# Substitutions in a minibinder against holo-ACP synthase

The target was holo-ACP synthase from *Granulicella cerasi*, possibly a single domain of it.

Target sequence: MSIFGQQLGDKRPRMKVVGVGTDLVDVAELRASAERQPGKYLGRIFTSAEMKYAELQADPIQCLAGKLAAKEALMKCLQSGWSDDVDWLHIAVLNTSEGAPYLELSHGAADRMAALGGSTANVSISHLPTLASAVVIVTG

Starting binder: SIEEEAEEVVAALLEAKEEGNEEAFIRFFRALQRLARRIEDDDDDDDDSPSNAVRAFLKVIAAIREVASR

Binding was never measured; every structure and outcome here is a computed prediction.

## The binder's second and third helices

Bottom line on N21V+E22D+V54T: poorer predicted binding than the starting design, which remained the parent. The substitutions lay in a loop, helix 2 and helix 3, respectively. Neither design had a reliable placement on the target, so no contact could explain the difference.

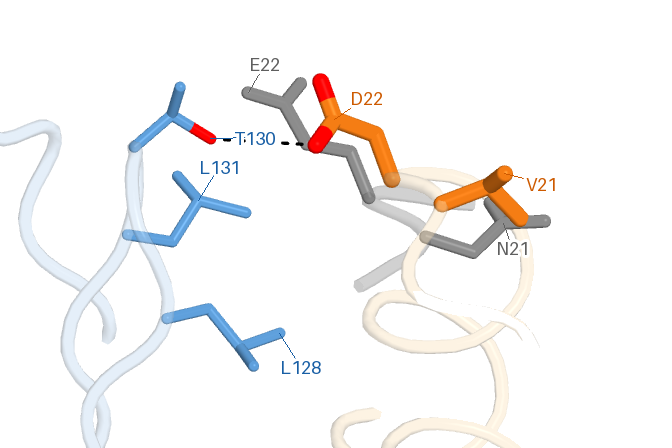
Binder substitutions N21V and E22D near target L128, T130 and L131, with old side chains in gray, new ones in orange and target residues in blue. Only one of the repeated predictions is pictured each time, with dashes for its possible hydrogen bonds; only those that persist from model to model count as bonds in the text.

Here E40N+D43Y+P50R lowered predicted binding. The candidate removed two acidic groups from helix 2 and added a positive charge to helix 3, but its position on the target stayed uncertain.

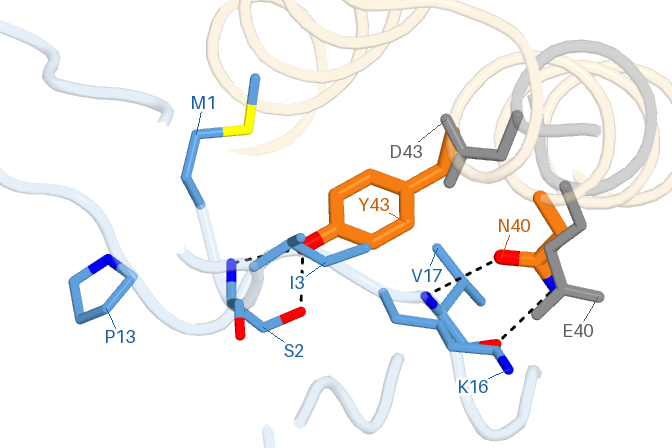
E40N and D43Y near target residues including P13, K16 and V17, with the old binder overlaid on the new pose.

Basically, F29Q+L58E pushed modelled binding downward. Hydrophobic side chains on helices 2 and 3 became polar, and again there was no dependable interface to inspect.

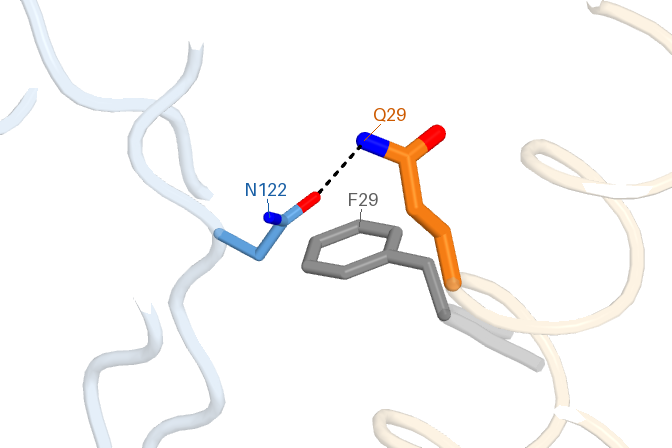
F29Q near target N122, with the old binder overlaid on the new pose.

For G20W+E40V, predicted binding to the target showed a loss relative to the parent. A flexible loop glycine became bulky and a helix 2 acid became hydrophobic, without settling where the binder sat.

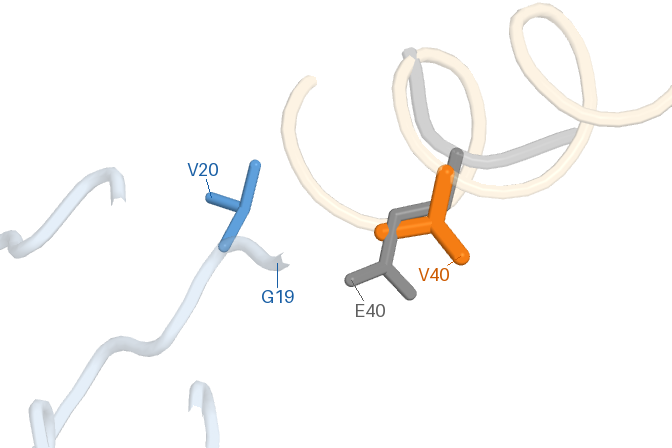
E40V beside target G19 and V20.

Bottom line on F25Y+F57H+R65V: weaker computed binding. Two phenylalanines, on helices 2 and 3, became more polar rings, and a helix 3 arginine lost its charge. The placement was still too uncertain to suggest a cause.

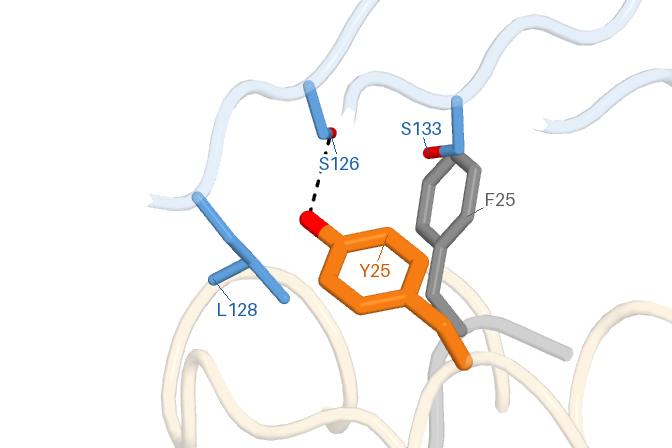
F25Y near target S126, L128 and S133, with the old binder overlaid on the new pose.

Here E22S+I61V reduced expected binding. Shortening one side chain on each of the two helices gave no reliable pose either, and the starting design stayed the parent.

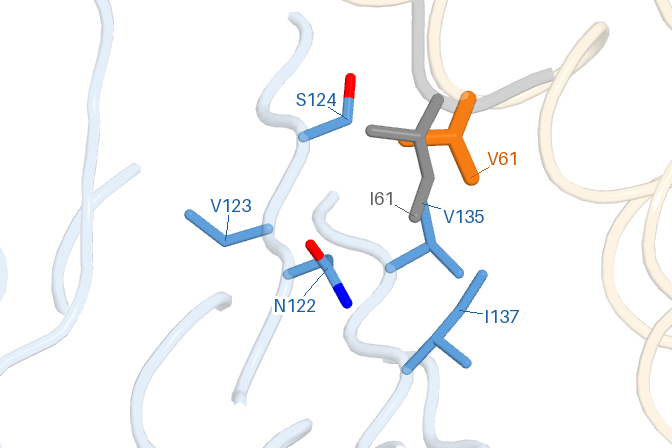
I61V near target N122, V123, S124, V135 and I137.

Basically, F29H+S51D pushed predicted binding sharply upward, and this candidate became the parent. The binder now took a definite position on the target's strands. H29, on helix 2, packed against target T22, D23, L24 and S133 and hydrogen-bonded to S133. D51, on helix 3, rested against target R14.

Histidine keeps a flat ring for packing while adding nitrogens that can hydrogen-bond, which plausibly suited this partly polar patch. The aspartate offered a charge complementary to the arginine. Because the two arrived together, neither could be credited alone.

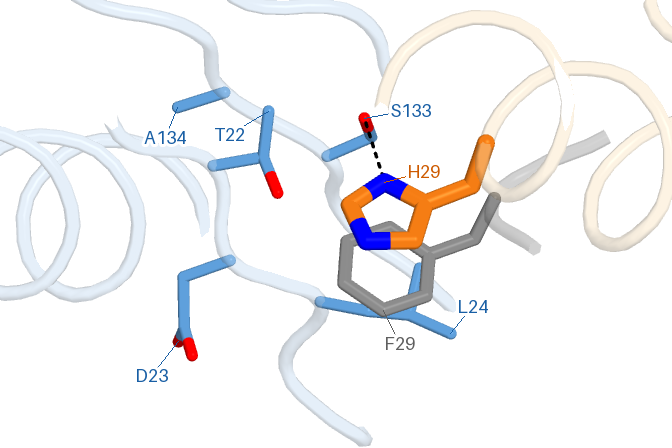
F29H among target T22, D23, L24, S133 and A134.

## The target's strands and its R14–V17 stretch

Predicted binding was examined for H29N+Q33H+I39F, and the result was a large loss against the parent. These helix 2 substitutions left no well-defined pose. Binder Q33 had only grazed target T22, and I39 had grazed target V17 and V20, so the removal of H29 was the likeliest cause. Asparagine, like the glutamine tried earlier, can hydrogen-bond but has no ring to pack with.

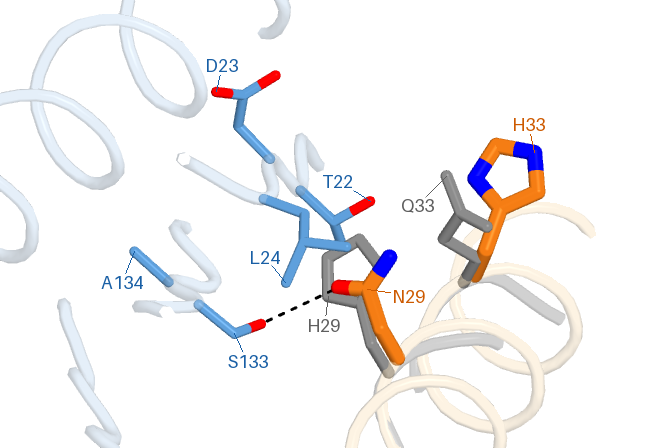
H29N and Q33H near target T22, D23, L24 and S133.

Bottom line on E3W+R65V: much poorer predicted binding. The pose again became unreliable. Binder E3, on helix 1, had made no lasting contact, whereas R65 had packed against target S124 and hydrogen-bonded to the backbone of target V123. A valine side chain cannot make such a bond, although the new tryptophan may also have contributed.

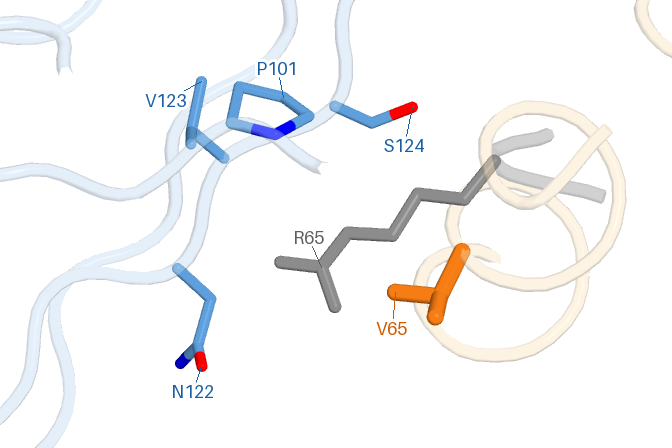
R65V near target P101, N122, V123 and S124.

Here D43G+P50N raised modelled binding, and both substitutions were carried forward. Their own contacts did not explain the gain: position 43 went from packing against target V17 to merely brushing it, and position 50 had no persistent contact before or after.

The new interactions appeared nearby. Target R14 gained a hydrogen bond from the binder's D46 backbone and a salt bridge with binder D48, while binder R55 bonded to the backbone of target P13. Adding a glycine and removing a proline may have let the junction of helices 2 and 3 settle closer to this target loop.

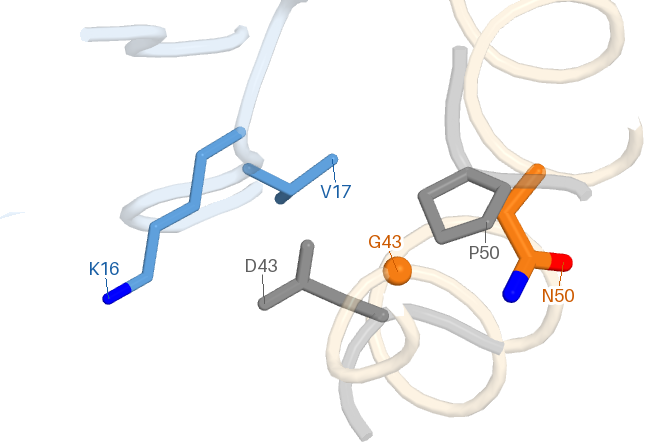
D43G and P50N beside target K16 and V17.

Basically, F25W+D51E drove expected binding far downward. No dependable pose remained. Binder F25 had been nestled among target L24, S126, H127, L128, L131, A132 and S133, and D51 had hydrogen-bonded to the backbone of target M15. Both substitutions kept the chemical class but added size, so the indole may have crowded its site, or the longer acid may have misplaced its bond.

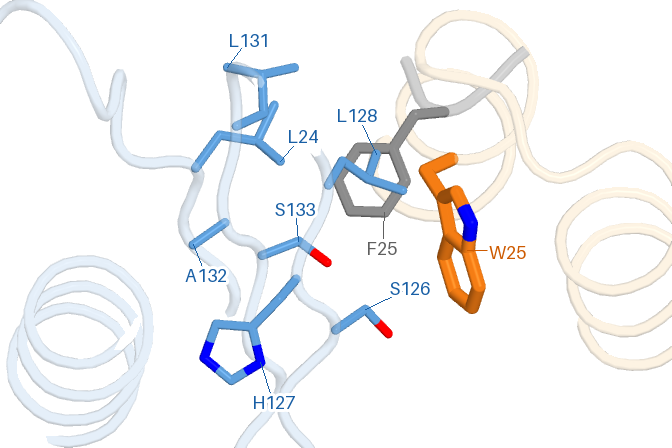
F25W near target L24, S126, H127, L128, L131, A132 and S133.

For D47E+F57M+I61M, computed binding showed a gain over the parent, which this candidate replaced. All three lay on helix 3. Binder I61 had packed against target N122 and I137; M61 also reached V123, S124 and V135, and its backbone hydrogen-bonded to target S124. M57 kept the phenylalanine's contacts with target V135 and I137 but lost V20. Position 47 only skimmed target R14 in either form.

Elsewhere, binder I39 packed against target V20, and N50 met target K16 and bonded to the V17 backbone, while the binder's D46 bond was lost. Flexible methionines probably fitted the strand surface well, though none of the substitutions was tested alone.

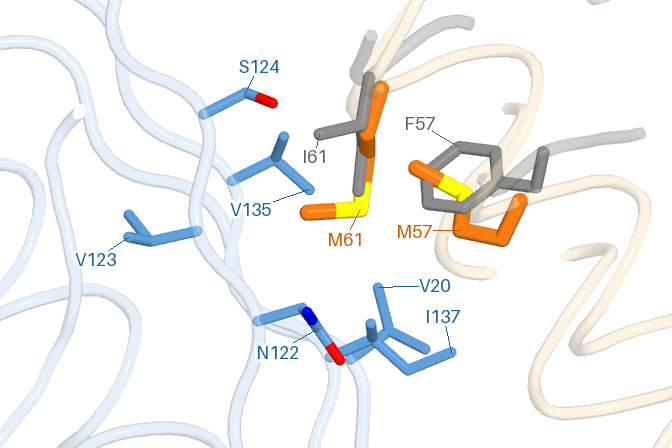
F57M and I61M near target V20, N122, V123, S124, V135 and I137.

## The target's S126–S133 turn and the flanking helices

Bottom line on L13W+E22M+F25D: far weaker predicted binding. Binder D25 made hydrogen bonds to target T130 and still touched L128 and L131, but it lost the phenylalanine's packing against target L24, S126, H127, A132 and S133. M22 gave up the glutamate's hydrogen bond to target T130, and W13, on helix 1, only grazed the target.

Binder F28 picked up some packing, but I26 and N50 lost contacts. The likely lesson was that new hydrogen bonds could not repay the loss of a well-enclosed ring. Tyrosine, tryptophan and aspartate at position 25 had now all appeared in candidates predicted to be worse, always with other substitutions.

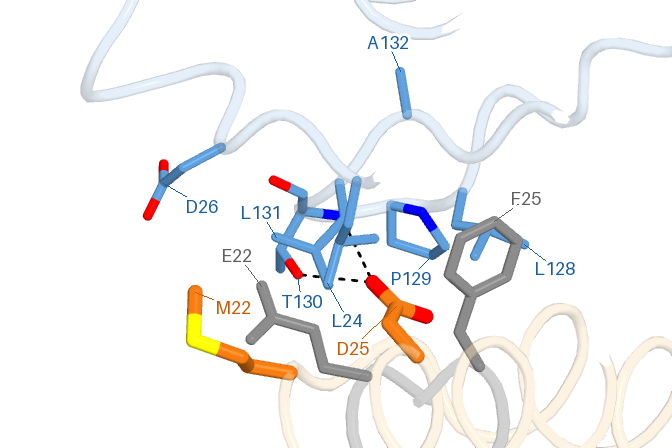
F25D and E22M near target L24, D26, L128, T130 and L131.

Here E22R+D48E kept predicted binding about steady, and the parent was retained. Binder R22 exchanged the hydrogen bond to target T130 for a salt bridge with target D26, still packing against L131. On helix 3, E48 lost the aspartate's salt bridge with target R14. Binder N50 gained a bond to the target backbone while some other packing disappeared, so gains and losses may have cancelled.

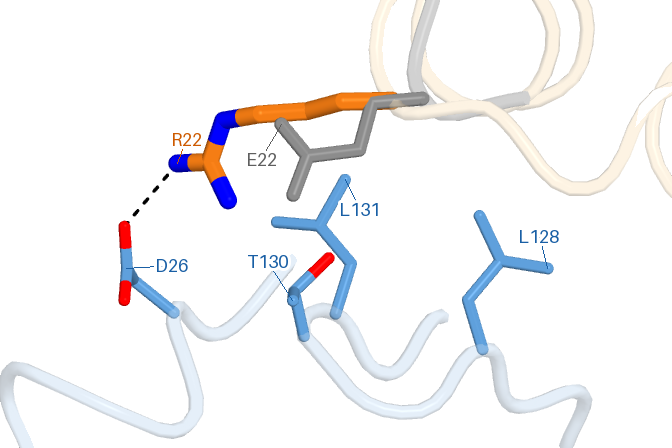
E22R near target D26, L128, T130 and L131.

Basically, L32F+A63V+I64M sent modelled binding steeply downward. The binder no longer had a trustworthy placement. Its L32, on helix 2, had packed against target T22 and V135, and I64, on helix 3, against target S124. A63 had made no stable target contact. Larger or longer side chains may have disturbed the fit against the strands or the packing between the binder's own helices.

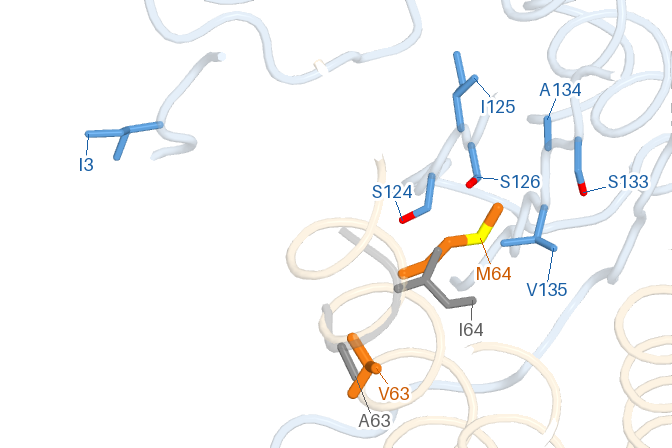
A63V and I64M near target S124, I125, S126, S133 and V135.

With E7Q+L13F, expected binding to the target stood at rough parity with the parent, and neither substitution was kept. Both lay on helix 1. Position 7 made no lasting contact, and position 13 just brushed target S126 as either leucine or phenylalanine. Packing shifted elsewhere, but these positions seemed too peripheral to matter much.

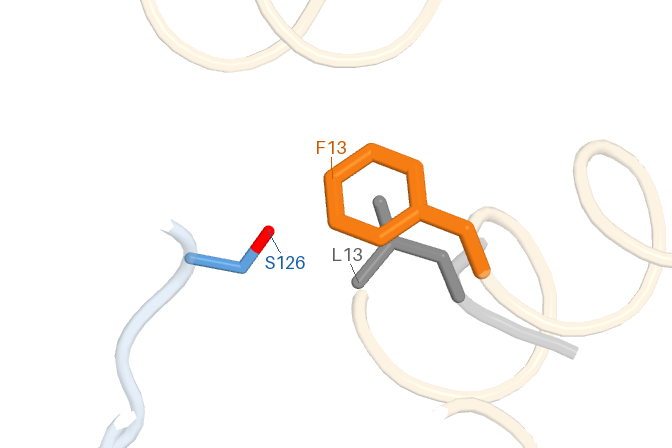
L13F beside target S126.

## Binder contacts around target M15 and V20

Bottom line on E40D+V54T: predicted binding essentially unaffected, so the parent stayed. The shorter D40 packed against target V20 but lost the hydrogen bond to its backbone. T54 kept target M15 and V17 while losing the valine's contacts with K16, I137 and T139. These conservative substitutions apparently thinned the contacts without removing anything indispensable.

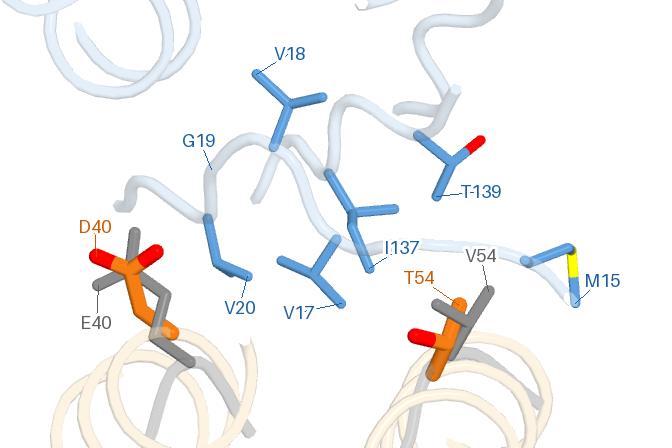
V54T and E40D near target M15, V17, G19, V20, I137 and T139.

Here E3F+A36Q+L58P lowered computed binding. Binder L58 had packed against target M15 and N122, and proline held neither contact. Proline also lacks the backbone NH needed within a helix, making it the chief suspect. Q36 still packed against target V20, as the alanine had, while F3 lost the glutamate's contact with target F4. Binder K17 and E40 also lost hydrogen bonds to the target backbone.

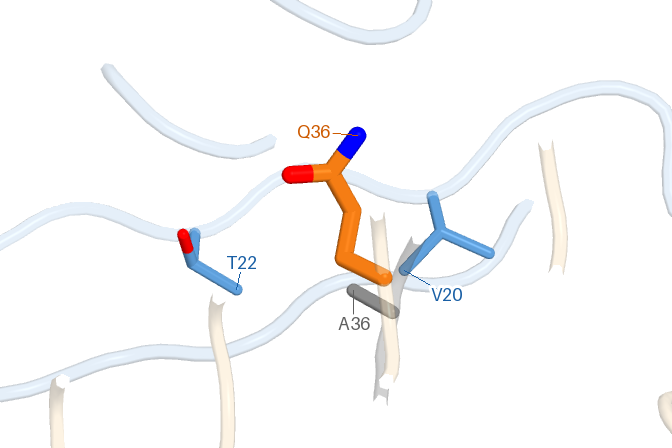
A36Q beside target V20 and T22.

Basically, Q33E+L58F+R65D pushed predicted binding upward, and all three were kept. Binder F58 retained the leucine's contacts with target M15 and N122 and added I137, suggesting room for a larger hydrophobic group. R65 had by this point only grazed target A100, whereas D65 hydrogen-bonded to target S124. Together with the valine candidates, this hinted that hydrogen bonding mattered more there than positive charge.

Position 33 still just skimmed target T22. The salt bridge to target R14 passed from binder D48 to D51, and N50 gained a bond to the target's M15 backbone. The individual contributions were not separated.

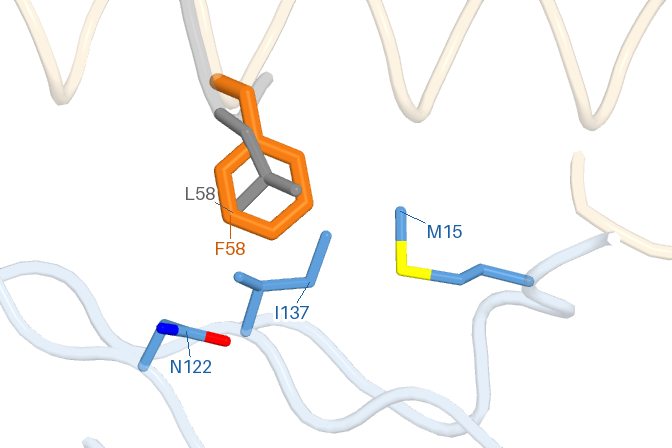
L58F beside target M15, N122 and I137.

## The interface as a whole

The best design carried F29H+Q33E+D43G+D47E+P50N+S51D+F57M+L58F+I61M+R65D. It had a confidently modelled interface and was predicted to bind far better than the start.

Final binder: SIEEEAEEVVAALLEAKEEGNEEAFIRFHRALERLARRIEDDGDDDEDSNDNAVRAMFKVMAAIDEVASR

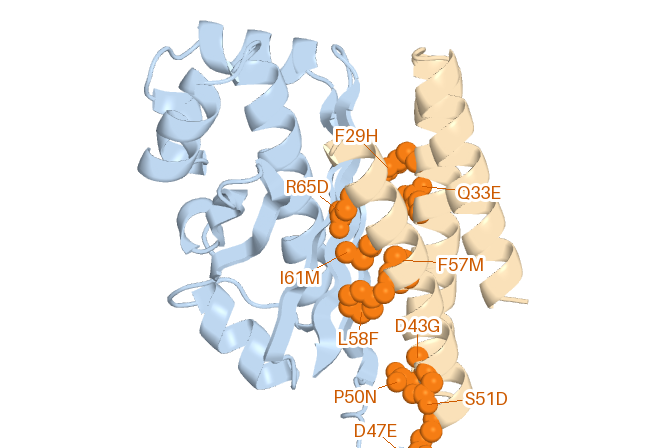
The whole final complex, with the target in pale blue, the binder in pale orange and side chains that differ from the start as orange spheres.

The predictions favored two binder helices lying across the target's strands. On helix 2, they favored phenylalanine at 25, against target L24 and the S126–S133 turn, and histidine at 29, combining ring packing with a hydrogen bond to target S133. Binder L32, A36 and I39 added aliphatic packing around target V17, V20, T22 and V135. On helix 3, they favored methionines at 57 and 61 and phenylalanine at 58, together covering target M15, N122–S124, V135 and I137.

Around this core, the models favored polar partners: binder D44 for target K16, E47 and D51 for target R14, N50 for the target backbone at M15 and V17, and D65 for target S124. Binder positions 7, 13, 22, 40, 48 and 54 tolerated some variation.

The predictions argued against replacing F25 or H29, putting proline at 58 or valine at 65, and making the side chains at 32, 63 and 64 larger or longer together. Each warning came from candidates with several substitutions, so none was established for a single residue.